How can a binder cover a hydrophobic patch while accommodating the acidic side chains around it? Nonpolar groups favor burial, but carboxylates need water or a polar partner. This largely helical site on acyl carrier protein presents both to a nanobody (VHH). All structures and effects described here come from a computational model, so they are plausible predictions that no measurement has confirmed.

Target sequence: MIFEKVRKVIAEHLGINEAEVQLDSKFQEDLGVDSLDIFEIAMELEEEFDLEISNEDLEGIKTIGNLVDYISSKVE

Starting nanobody: EVQLVESGGGLVQPGGSLRLSCAASGFTLSGTSNAWYRQAPGKGRELVAGIFSDGGAVYADSVKGRFTISRDNAKNTLYLQMNSLRPEDTAVYYCAAAVWDGWYGGRLLHWGQGTLVTVSS

The predicted pose of the binder on its target:
Amino acid sequence: MIFEKVRKVIAEHLGINEAEVQLDSKFQEDLGVDSLDIFEIAMELEEEFDLEISNEDLEGIKTIGNLVDYISSKVE
Amino acid sequence: EVQLVESGGGLVQPGGSLRLSCAASGFTLSGTSNAWYRQAPGKGRELVAGIFSDGGAVYADSVKGRFTISRDNAKNTLYLQMNSLRPEDTAVYYCAAAVWDGWYGGRLLHWGQGTLVTVSS
């Protein structure tokens, strides 16, 4: 499940409970994630899903749901 | 076989500069995100700079404006140019990349052995 894997990666990276990571969670405003965190999360997701994630692709991603949708489009 | 080898570390005075290199073999750096991490004595490892597959770069606030990450795809080598070095930059510096591992059928994050940078008067 893409969302569950994404949730686990993010929660482990931030040191928070998985339940705090929801599809409508905003990276900056709700989770306090900065660009450095996003880079590390992206690198871990490249590993998890065996895909290439570019900075340009991430520019419009503000929520967990946006990220899940992006990953879904890459793995389908 | 996948290998990352850091070099270029050494002893430098405050205000000095160093350029770290990370030579990759067994895989192509440009197909993944790459990063430099560092670990100071008695501290955890921290991300210093990252570069996406498309060349976009990010930096920790503590090094922004002083360090530059870059990649030479022809040489399959990642670099970290470190300027205006401070004693607080003293650490072992590691490069990292997500690399295809046929054993697991996916990419794994690989690390080099590290190169020591000491900034001291």
């Amino acid at each position: 499940m893409i969302f569950e894997k994404v949730r686990k990666v993010i929660a482990e990276h931030l040191g928070i409970n998985e339940a705090e990571v929801q599809l409508d969670s905003k990276f900056q405003e709700d989770l306090g994630v900065d660009s450095l965190d996003i880079f590390e999360i992206a690198m871990e997701l490249e590993e998890e899903f065996d895909l290439e994630i570019s900075n340009e692709d991430l520019e419009g991603i503000k929520t967990i749901g946006n990220l899940v949708d992006y990953i879904s489009s890459k793995v389908e | 076989e996948v290998q990352l080898v850091e070099s270029g570390g050494g002893l430098v005075q405050p205000g000095g500069s160093l350029r770290l290199s990370c030579a990759a073999s067994g895989f192509t750096l440009s197909g993944t995100s790459n990063a430099w991490y560092r670990q100071a004595p008695g501290k955890g490892r921290e991300l210093v700079a990252g570069i996406f597959s498309d060349g976009g770069a990010v930096y920790a606030d503590s090094v922004k404006g002083r360090f530059t990450i870059s990649r030479d795809n022809a040489k399959n080598t990642l670099y970290l140019q470190m300027n205006s070095l401070r004693p607080e930059d003293t650490a072992v510096y590691y490069c990292a990349a997500a690399v295809w591992d046929g054993w697991y059928g996916g990419r794994l994050l690989h690390w080099g052995q590290g190169t020591l940078v000491t900034v001291s008067s």

Numbering runs sequentially along each chain and follows no antibody scheme. At the start, binder Ser33, Ala35, Leu47, Phe52 and Val58 surround target Phe39, while binder Ser33, Tyr37, Ser53 and Arg107 pair with target Glu46, Glu40, Glu52 and Asp50, respectively. Each variant is made from, and compared with, the parent sequence, meaning the best design so far.

## Variant 1: position 98

What does p.Ala98Val do in CDR3? It is predicted to be helpful. Alanine only grazes target Met43, whereas valine rests against both Met43 and Glu46. Its two extra methyl groups probably fill a small gap beside the target helix. The edit is carried forward.

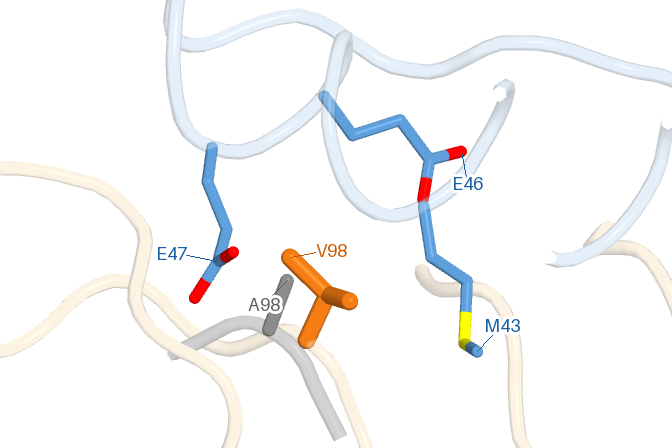
The p.Ala98Val edit, with the old side chain gray, the new one orange, and target Met43, Glu46 and Glu47 blue. In every panel, a dashed line is a polar contact in that particular model; the text counts only contacts that most of the models share.

## Variant 2: positions 52 and 100

How does p.Phe52Gly + p.Trp100Phe fare? It underperforms severely in silico and is dropped. In the parent sequence, Phe52 in CDR2 lies against target Phe39, Ser54, Asn55 and Leu58, and Trp100 in CDR3 against target Asp50. The variant cannot be placed reliably on the target. Losing the ring at 52 is a plausible cause, though the edits are not separated.

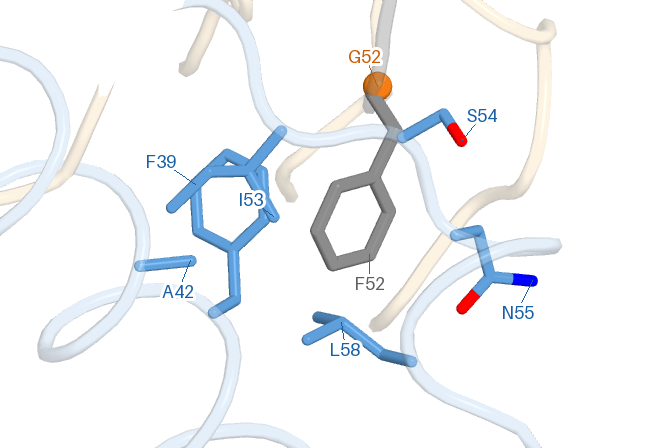
The p.Phe52Gly edit laid onto the parent's pose, near target Phe39, Asn55 and Leu58.

## Variant 3: positions 58 and 98

What follows from p.Val58Asn + p.Val98Tyr? The pair is expected to reduce affinity sharply, so both valines stay. Binder Val58 in CDR2 covers target Ser35, Leu36 and Phe39, while binder Val98 meets target Met43 and Glu46. No dependable complex emerges after the edits. An amide may be too polar for the first patch, or tyrosine too large for the second.

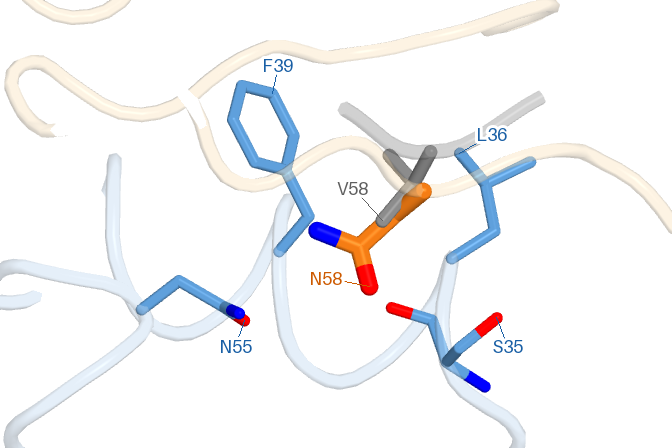
The p.Val58Asn edit beside target Ser35, Leu36, Phe39 and Asn55.

## Variant 4: positions 33 and 54

What happens with p.Ser33Gly + p.Asp54Glu? This variant is far less likely to bind, by the model, and is set aside. Ser33 in CDR1 touches target Phe39 and Met43 and hydrogen-bonds to Glu46. Asp54 in CDR2 bonds to the target backbone at Asn55 and Glu56. Glycine removes a hydroxyl and glutamate extends a carboxylate's reach; either could explain why the variant finds no convincing fit.

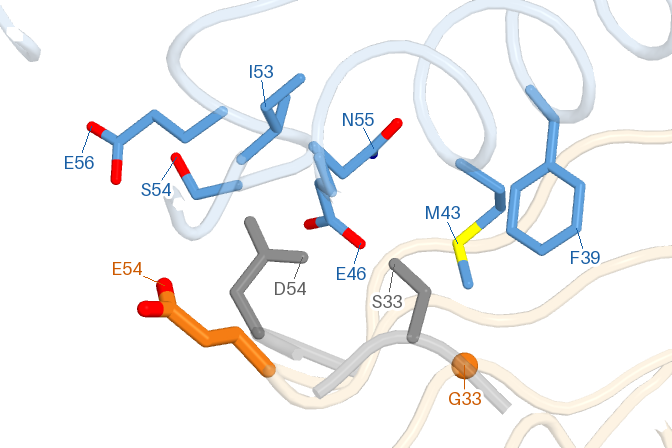
The edits p.Ser33Gly + p.Asp54Glu with target Phe39, Glu46, Asn55 and Glu56.

## Variant 5: positions 98 and 107

How does CDR3 respond to p.Val98Phe + p.Arg107Asp? The combination is predicted to be harmful and is not kept. Phe98 has no consistent contact to replace those of valine. Arg107 forms a salt bridge with target Asp50 and bonds to the backbone of target Leu51, whereas Asp107 merely brushes target Glu47. Binder Tyr37 also loses target Met43, and binder Leu109 loses its backbone bond to Glu47. Bulk and charge repulsion may both contribute.

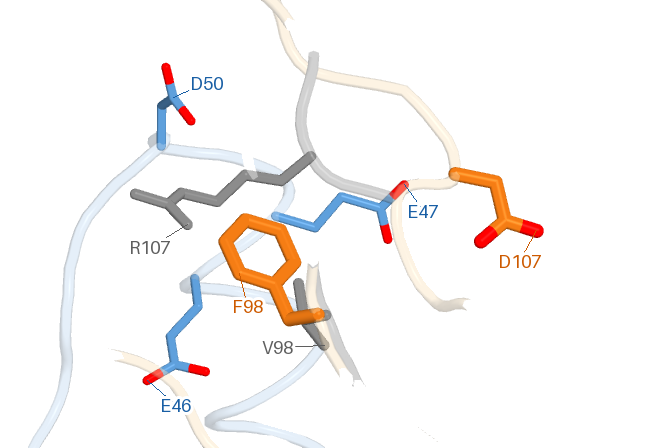
The edits p.Val98Phe + p.Arg107Asp near target Glu46, Glu47 and Asp50, with the parent laid onto the new pose.

## Variant 6: positions 52 and 109

What about p.Phe52Gly + p.Leu109Lys? It is expected to reduce affinity greatly and is discarded. The ring facing target Phe39 disappears again, and the model cannot settle on a complex. Leu109 in CDR3 bonds to target Glu47 through its backbone, which lysine could also do. Suspicion therefore falls on Gly52, although it is not tested alone.

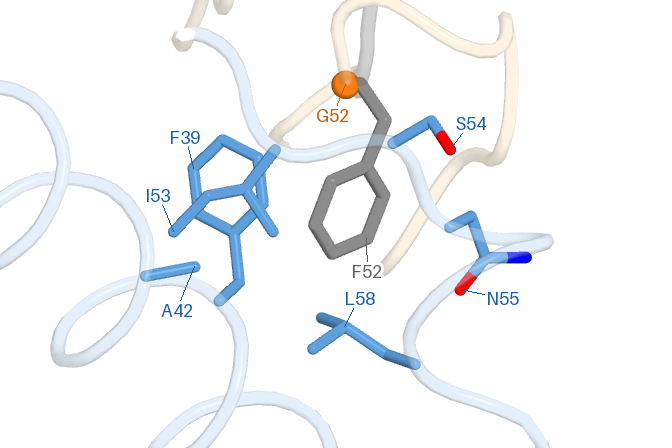
The p.Phe52Gly edit superimposed on the parent's pose, with target Phe39, Ser54 and Leu58.

## Variant 7: position 34

Does p.Asn34Met in CDR1 make a difference? It outperforms the parent sequence in silico and is carried forward. Both side chains only skim target Phe39, and binder Ser33 loses its contact with target Met43. The contacts do not explain this gain.

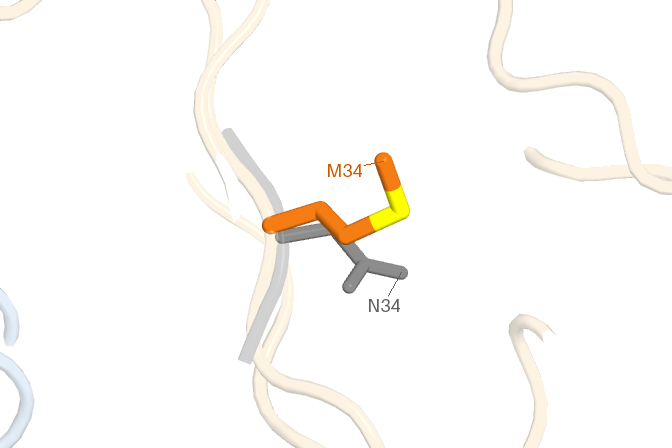
The p.Asn34Met edit, with no target residue near enough to be drawn.

## Variant 8: position 52

What does p.Phe52Val do? It is predicted to be very harmful, so phenylalanine stays. The ring spans target Phe39, Asn55 and Leu58, and with valine no trustworthy binding arrangement remains. A short, branched side chain probably cannot cover the same surface, despite being hydrophobic.

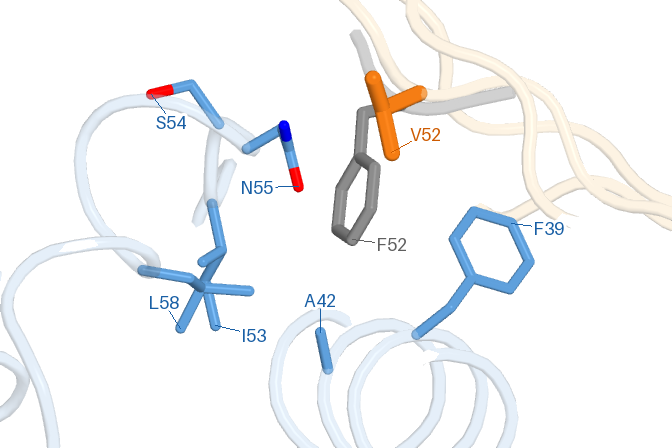
The p.Phe52Val edit facing target Phe39, Asn55 and Leu58.

## Variant 9: position 56

How does p.Gly56Asp in CDR2 compare? It is predicted to be harmless, with no clear benefit, and is not adopted. Glycine scarcely reaches target Asn55, while aspartate leans on it and adds a hydrogen bond. That bond may only repay the cost of taking water away from the carboxylate.

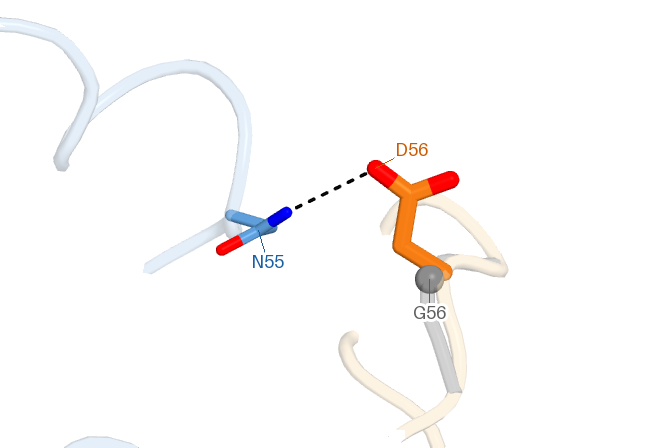
The p.Gly56Asp edit next to target Asn55.

## Variant 10: positions 31 and 106

What comes of p.Gly31Pro + p.Gly106Asp? Expected affinity is about unchanged, and the parent sequence stands. Pro31 in CDR1 gives up glycine's faint contact with target Glu52, and Asp106 in CDR3 puts a negative charge near target Asp50, which glycine only grazes. Meanwhile, binder Thr32 gains a hydrogen bond to target Glu46 and contact with Glu52, and binder Ser33 regains target Met43. Gains and repulsion may cancel.

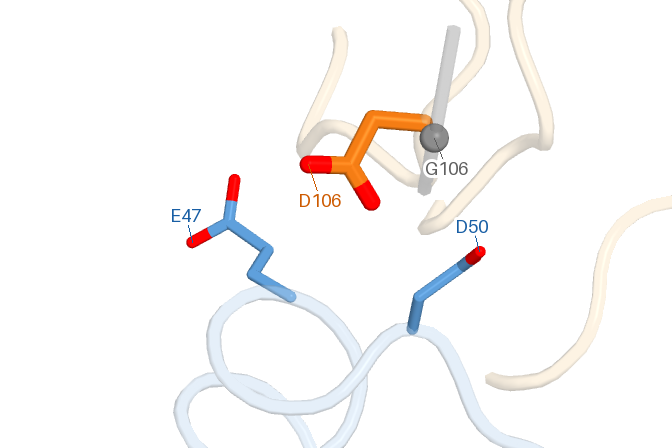
The p.Gly106Asp edit near target Glu47 and Asp50.

## Variant 11: position 52

What is the effect of p.Phe52Ile? The variant is much less likely to bind, by the model, and is rejected. The ring's contacts with target Phe39, Asn55 and Leu58 give way to an uncertain placement of the whole binder. Together with valine, this suggests that the site favors a flat aromatic face over branched aliphatic groups.

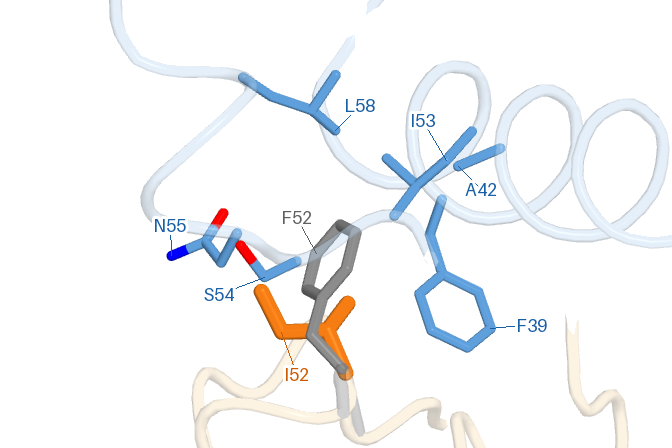
The p.Phe52Ile edit laid onto the parent's pose, beside target Phe39, Asn55 and Leu58.

## Variant 12: positions 50 and 56

How does CDR2 take p.Gly50Leu + p.Gly56Ser? The pair underperforms by a wide margin in silico, and both glycines remain. They lightly touch target Phe39 and Asn55, respectively, and the variant yields no reliable complex. Since position 56 accepts aspartate, crowding of target Phe39 by Leu50 is the likelier explanation.

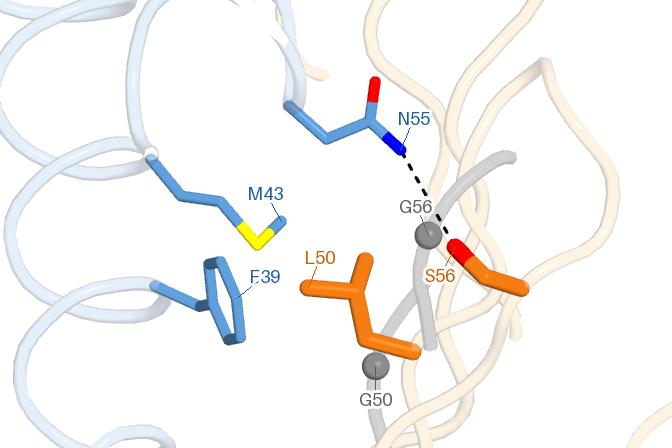
The edits p.Gly50Leu + p.Gly56Ser with target Phe39, Met43 and Asn55.

## Variant 13: position 33

What does p.Ser33Asp change? It is expected to reduce affinity drastically and is not retained. Serine's hydroxyl can donate a hydrogen bond to target Glu46, whereas aspartate would set one carboxylate against another. That repulsion probably explains why the model finds no credible fit.

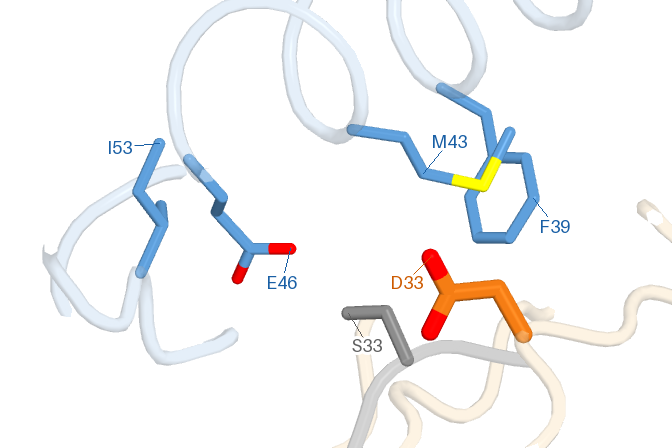
The p.Ser33Asp edit among target Phe39, Met43, Glu46 and Ile53.

## Variant 14: positions 100 and 108

Where does p.Trp100Arg + p.Leu108Arg lead? This CDR3 pair is expected to enhance affinity, and both edits enter the parent sequence. Trp100 by now makes only slight contact with target Asp50, while Arg100 forms a salt bridge to it. Position 108 just reaches target Glu47 before and after. Added positive charge plausibly suits this acidic surface, but neither edit can take sole credit.

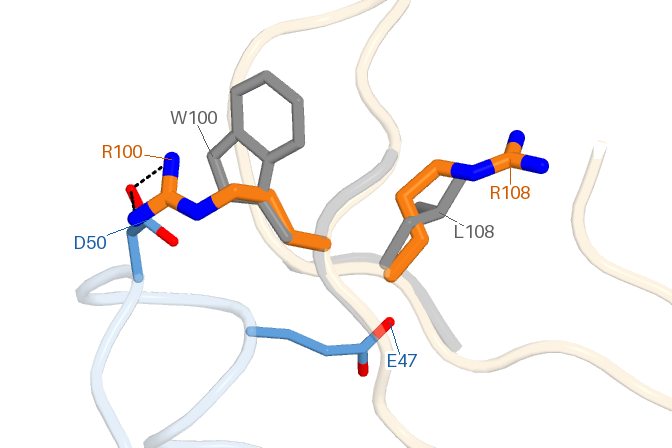
The edits p.Trp100Arg + p.Leu108Arg near target Glu47 and Asp50.

## Variant 15: positions 56 and 107

How does p.Gly56Met + p.Arg107Leu perform? It underperforms in silico and is left behind. Met56 sits more fully against target Asn55, Leu107 adds target Glu52 to its neighbors, and binder Val98 gains contact with target Glu46. However, arginine's salt bridge to target Asp50 and its hydrogen bond to that residue's backbone vanish. These losses may outweigh the extra packing, although Met56 could share the blame.

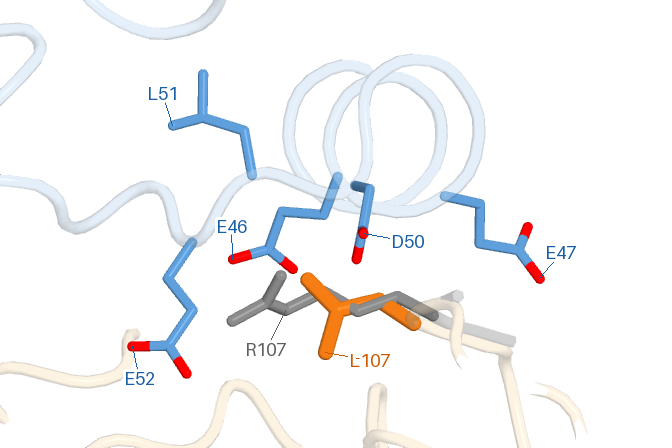
The p.Arg107Leu edit beside target Glu46, Asp50, Leu51 and Glu52.

## Variant 16: position 108

What results from p.Arg108Gly? It is predicted to be harmful, so arginine stays. Either residue hardly contacts target Glu47, though a hydrogen bond from binder Arg107 shifts along the target backbone from Asp50 to Leu51. Direct contacts explain little here; lost long-range attraction or a more flexible loop could be responsible.

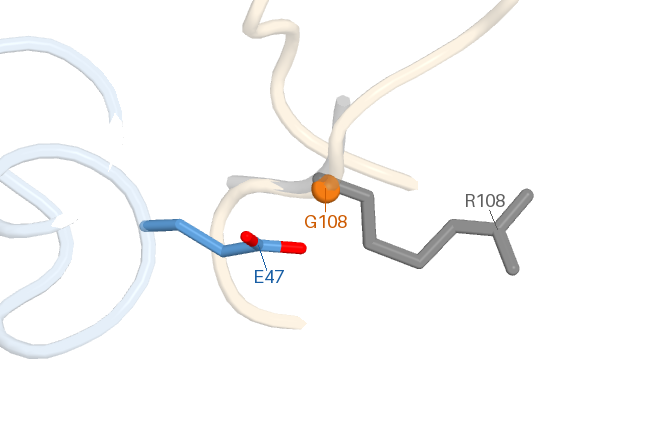
The p.Arg108Gly edit with target Glu47.

## Variant 17: positions 33 and 52

What does p.Ser33Thr + p.Phe52Tyr do? The variant is more likely to bind, by the model, and becomes the parent sequence. Thr33 keeps the hydrogen bond to target Glu46 and adds packing against Phe39 and Met43, probably through its methyl group. Tyr52 preserves the ring's contacts with target Phe39, Ser54, Asn55 and Leu58. Both edits retain the existing chemistry, and their separate contributions are unknown.

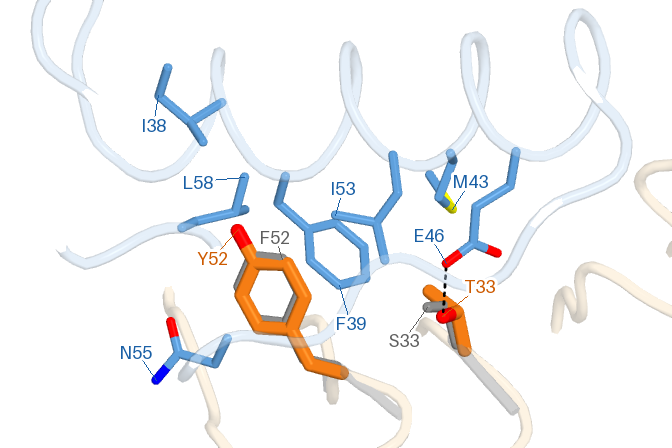
The edits p.Ser33Thr + p.Phe52Tyr around target Phe39, Met43, Glu46 and Leu58.

## Variant 18: position 100

Does p.Arg100Tyr alter the picture? It performs about the same in silico, and arginine is kept. Tyrosine trades the salt bridge with target Asp50 for packing against it. That bridge therefore seems replaceable, which cautions against crediting it for the gain in variant 14.

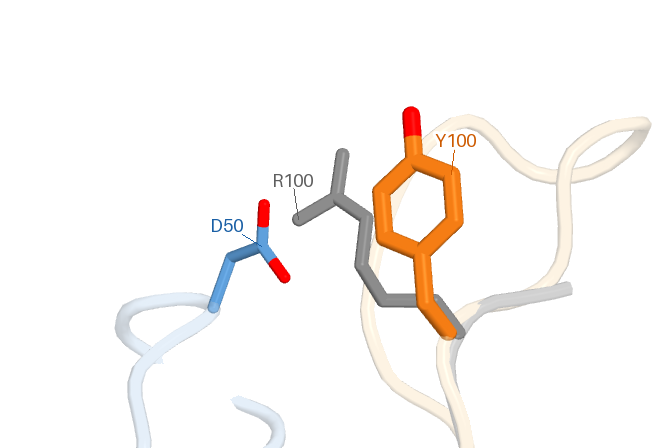
The p.Arg100Tyr edit next to target Asp50.

## Variant 19: position 52

How does p.Tyr52Trp fare? It is expected to reduce affinity, and tyrosine remains. Tryptophan keeps all of tyrosine's partners and also reaches target Ile38, Ala42 and Ile53. The wider contact does not account for the decline; the larger ring may fit only with strain.

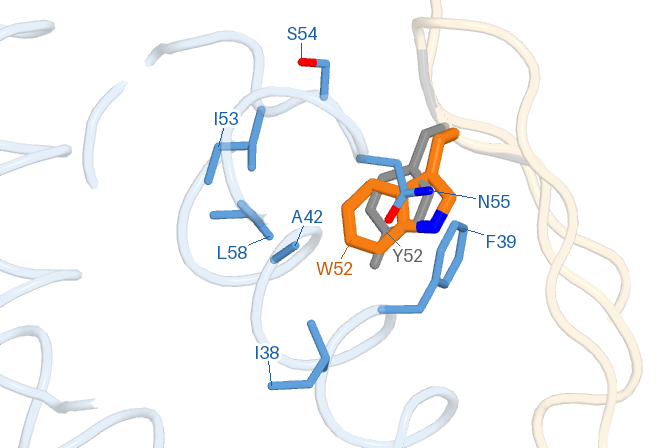
The p.Tyr52Trp edit among target Ile38, Phe39, Ala42 and Ile53.

## The resulting design

The best design overall is variant 17, carrying p.Ser33Thr + p.Asn34Met + p.Phe52Tyr + p.Ala98Val + p.Trp100Arg + p.Leu108Arg. It far outperforms the starting nanobody in silico, and its interface is predicted with confidence.

Final nanobody: EVQLVESGGGLVQPGGSLRLSCAASGFTLSGTTMAWYRQAPGKGRELVAGIYSDGGAVYADSVKGRFTISRDNAKNTLYLQMNSLRPEDTAVYYCAAVVRDGWYGGRRLHWGQGTLVTVSS

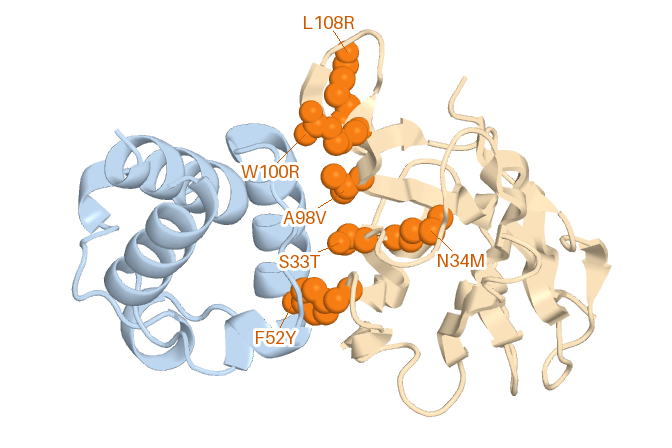
The final complex, with the target pale blue, the binder pale orange and side chains that differ from the start as orange spheres.

## What this target wants

The predictions favor a close fit around target Phe39, supplied by binder Thr33, Ala35, Leu47, Tyr52 and Val58. Binder position 52 does best with a single aromatic ring, position 33 with a small hydroxyl side chain facing target Glu46, and position 98 with a compact hydrophobic group against target Met43. Binder Met34 is also favored, for unclear reasons.

Around that core, binder Tyr37, Ser53 and Asp54 supply hydrogen bonds. The model prefers a positive CDR3, with Arg107 bridging to target Asp50 and Arg108 near target Glu47, while position 100 accepts arginine or tyrosine.

The predictions argue against valine, isoleucine or tryptophan at binder position 52, aspartate at 33 and glycine at 108. Paired edits also cast doubt on glycine at 52, bulk at 50, aromatic rings at 98, asparagine at 58 and replacing Arg107. Extra contacts alone do not reliably improve predicted binding; shape and charge appear to matter more.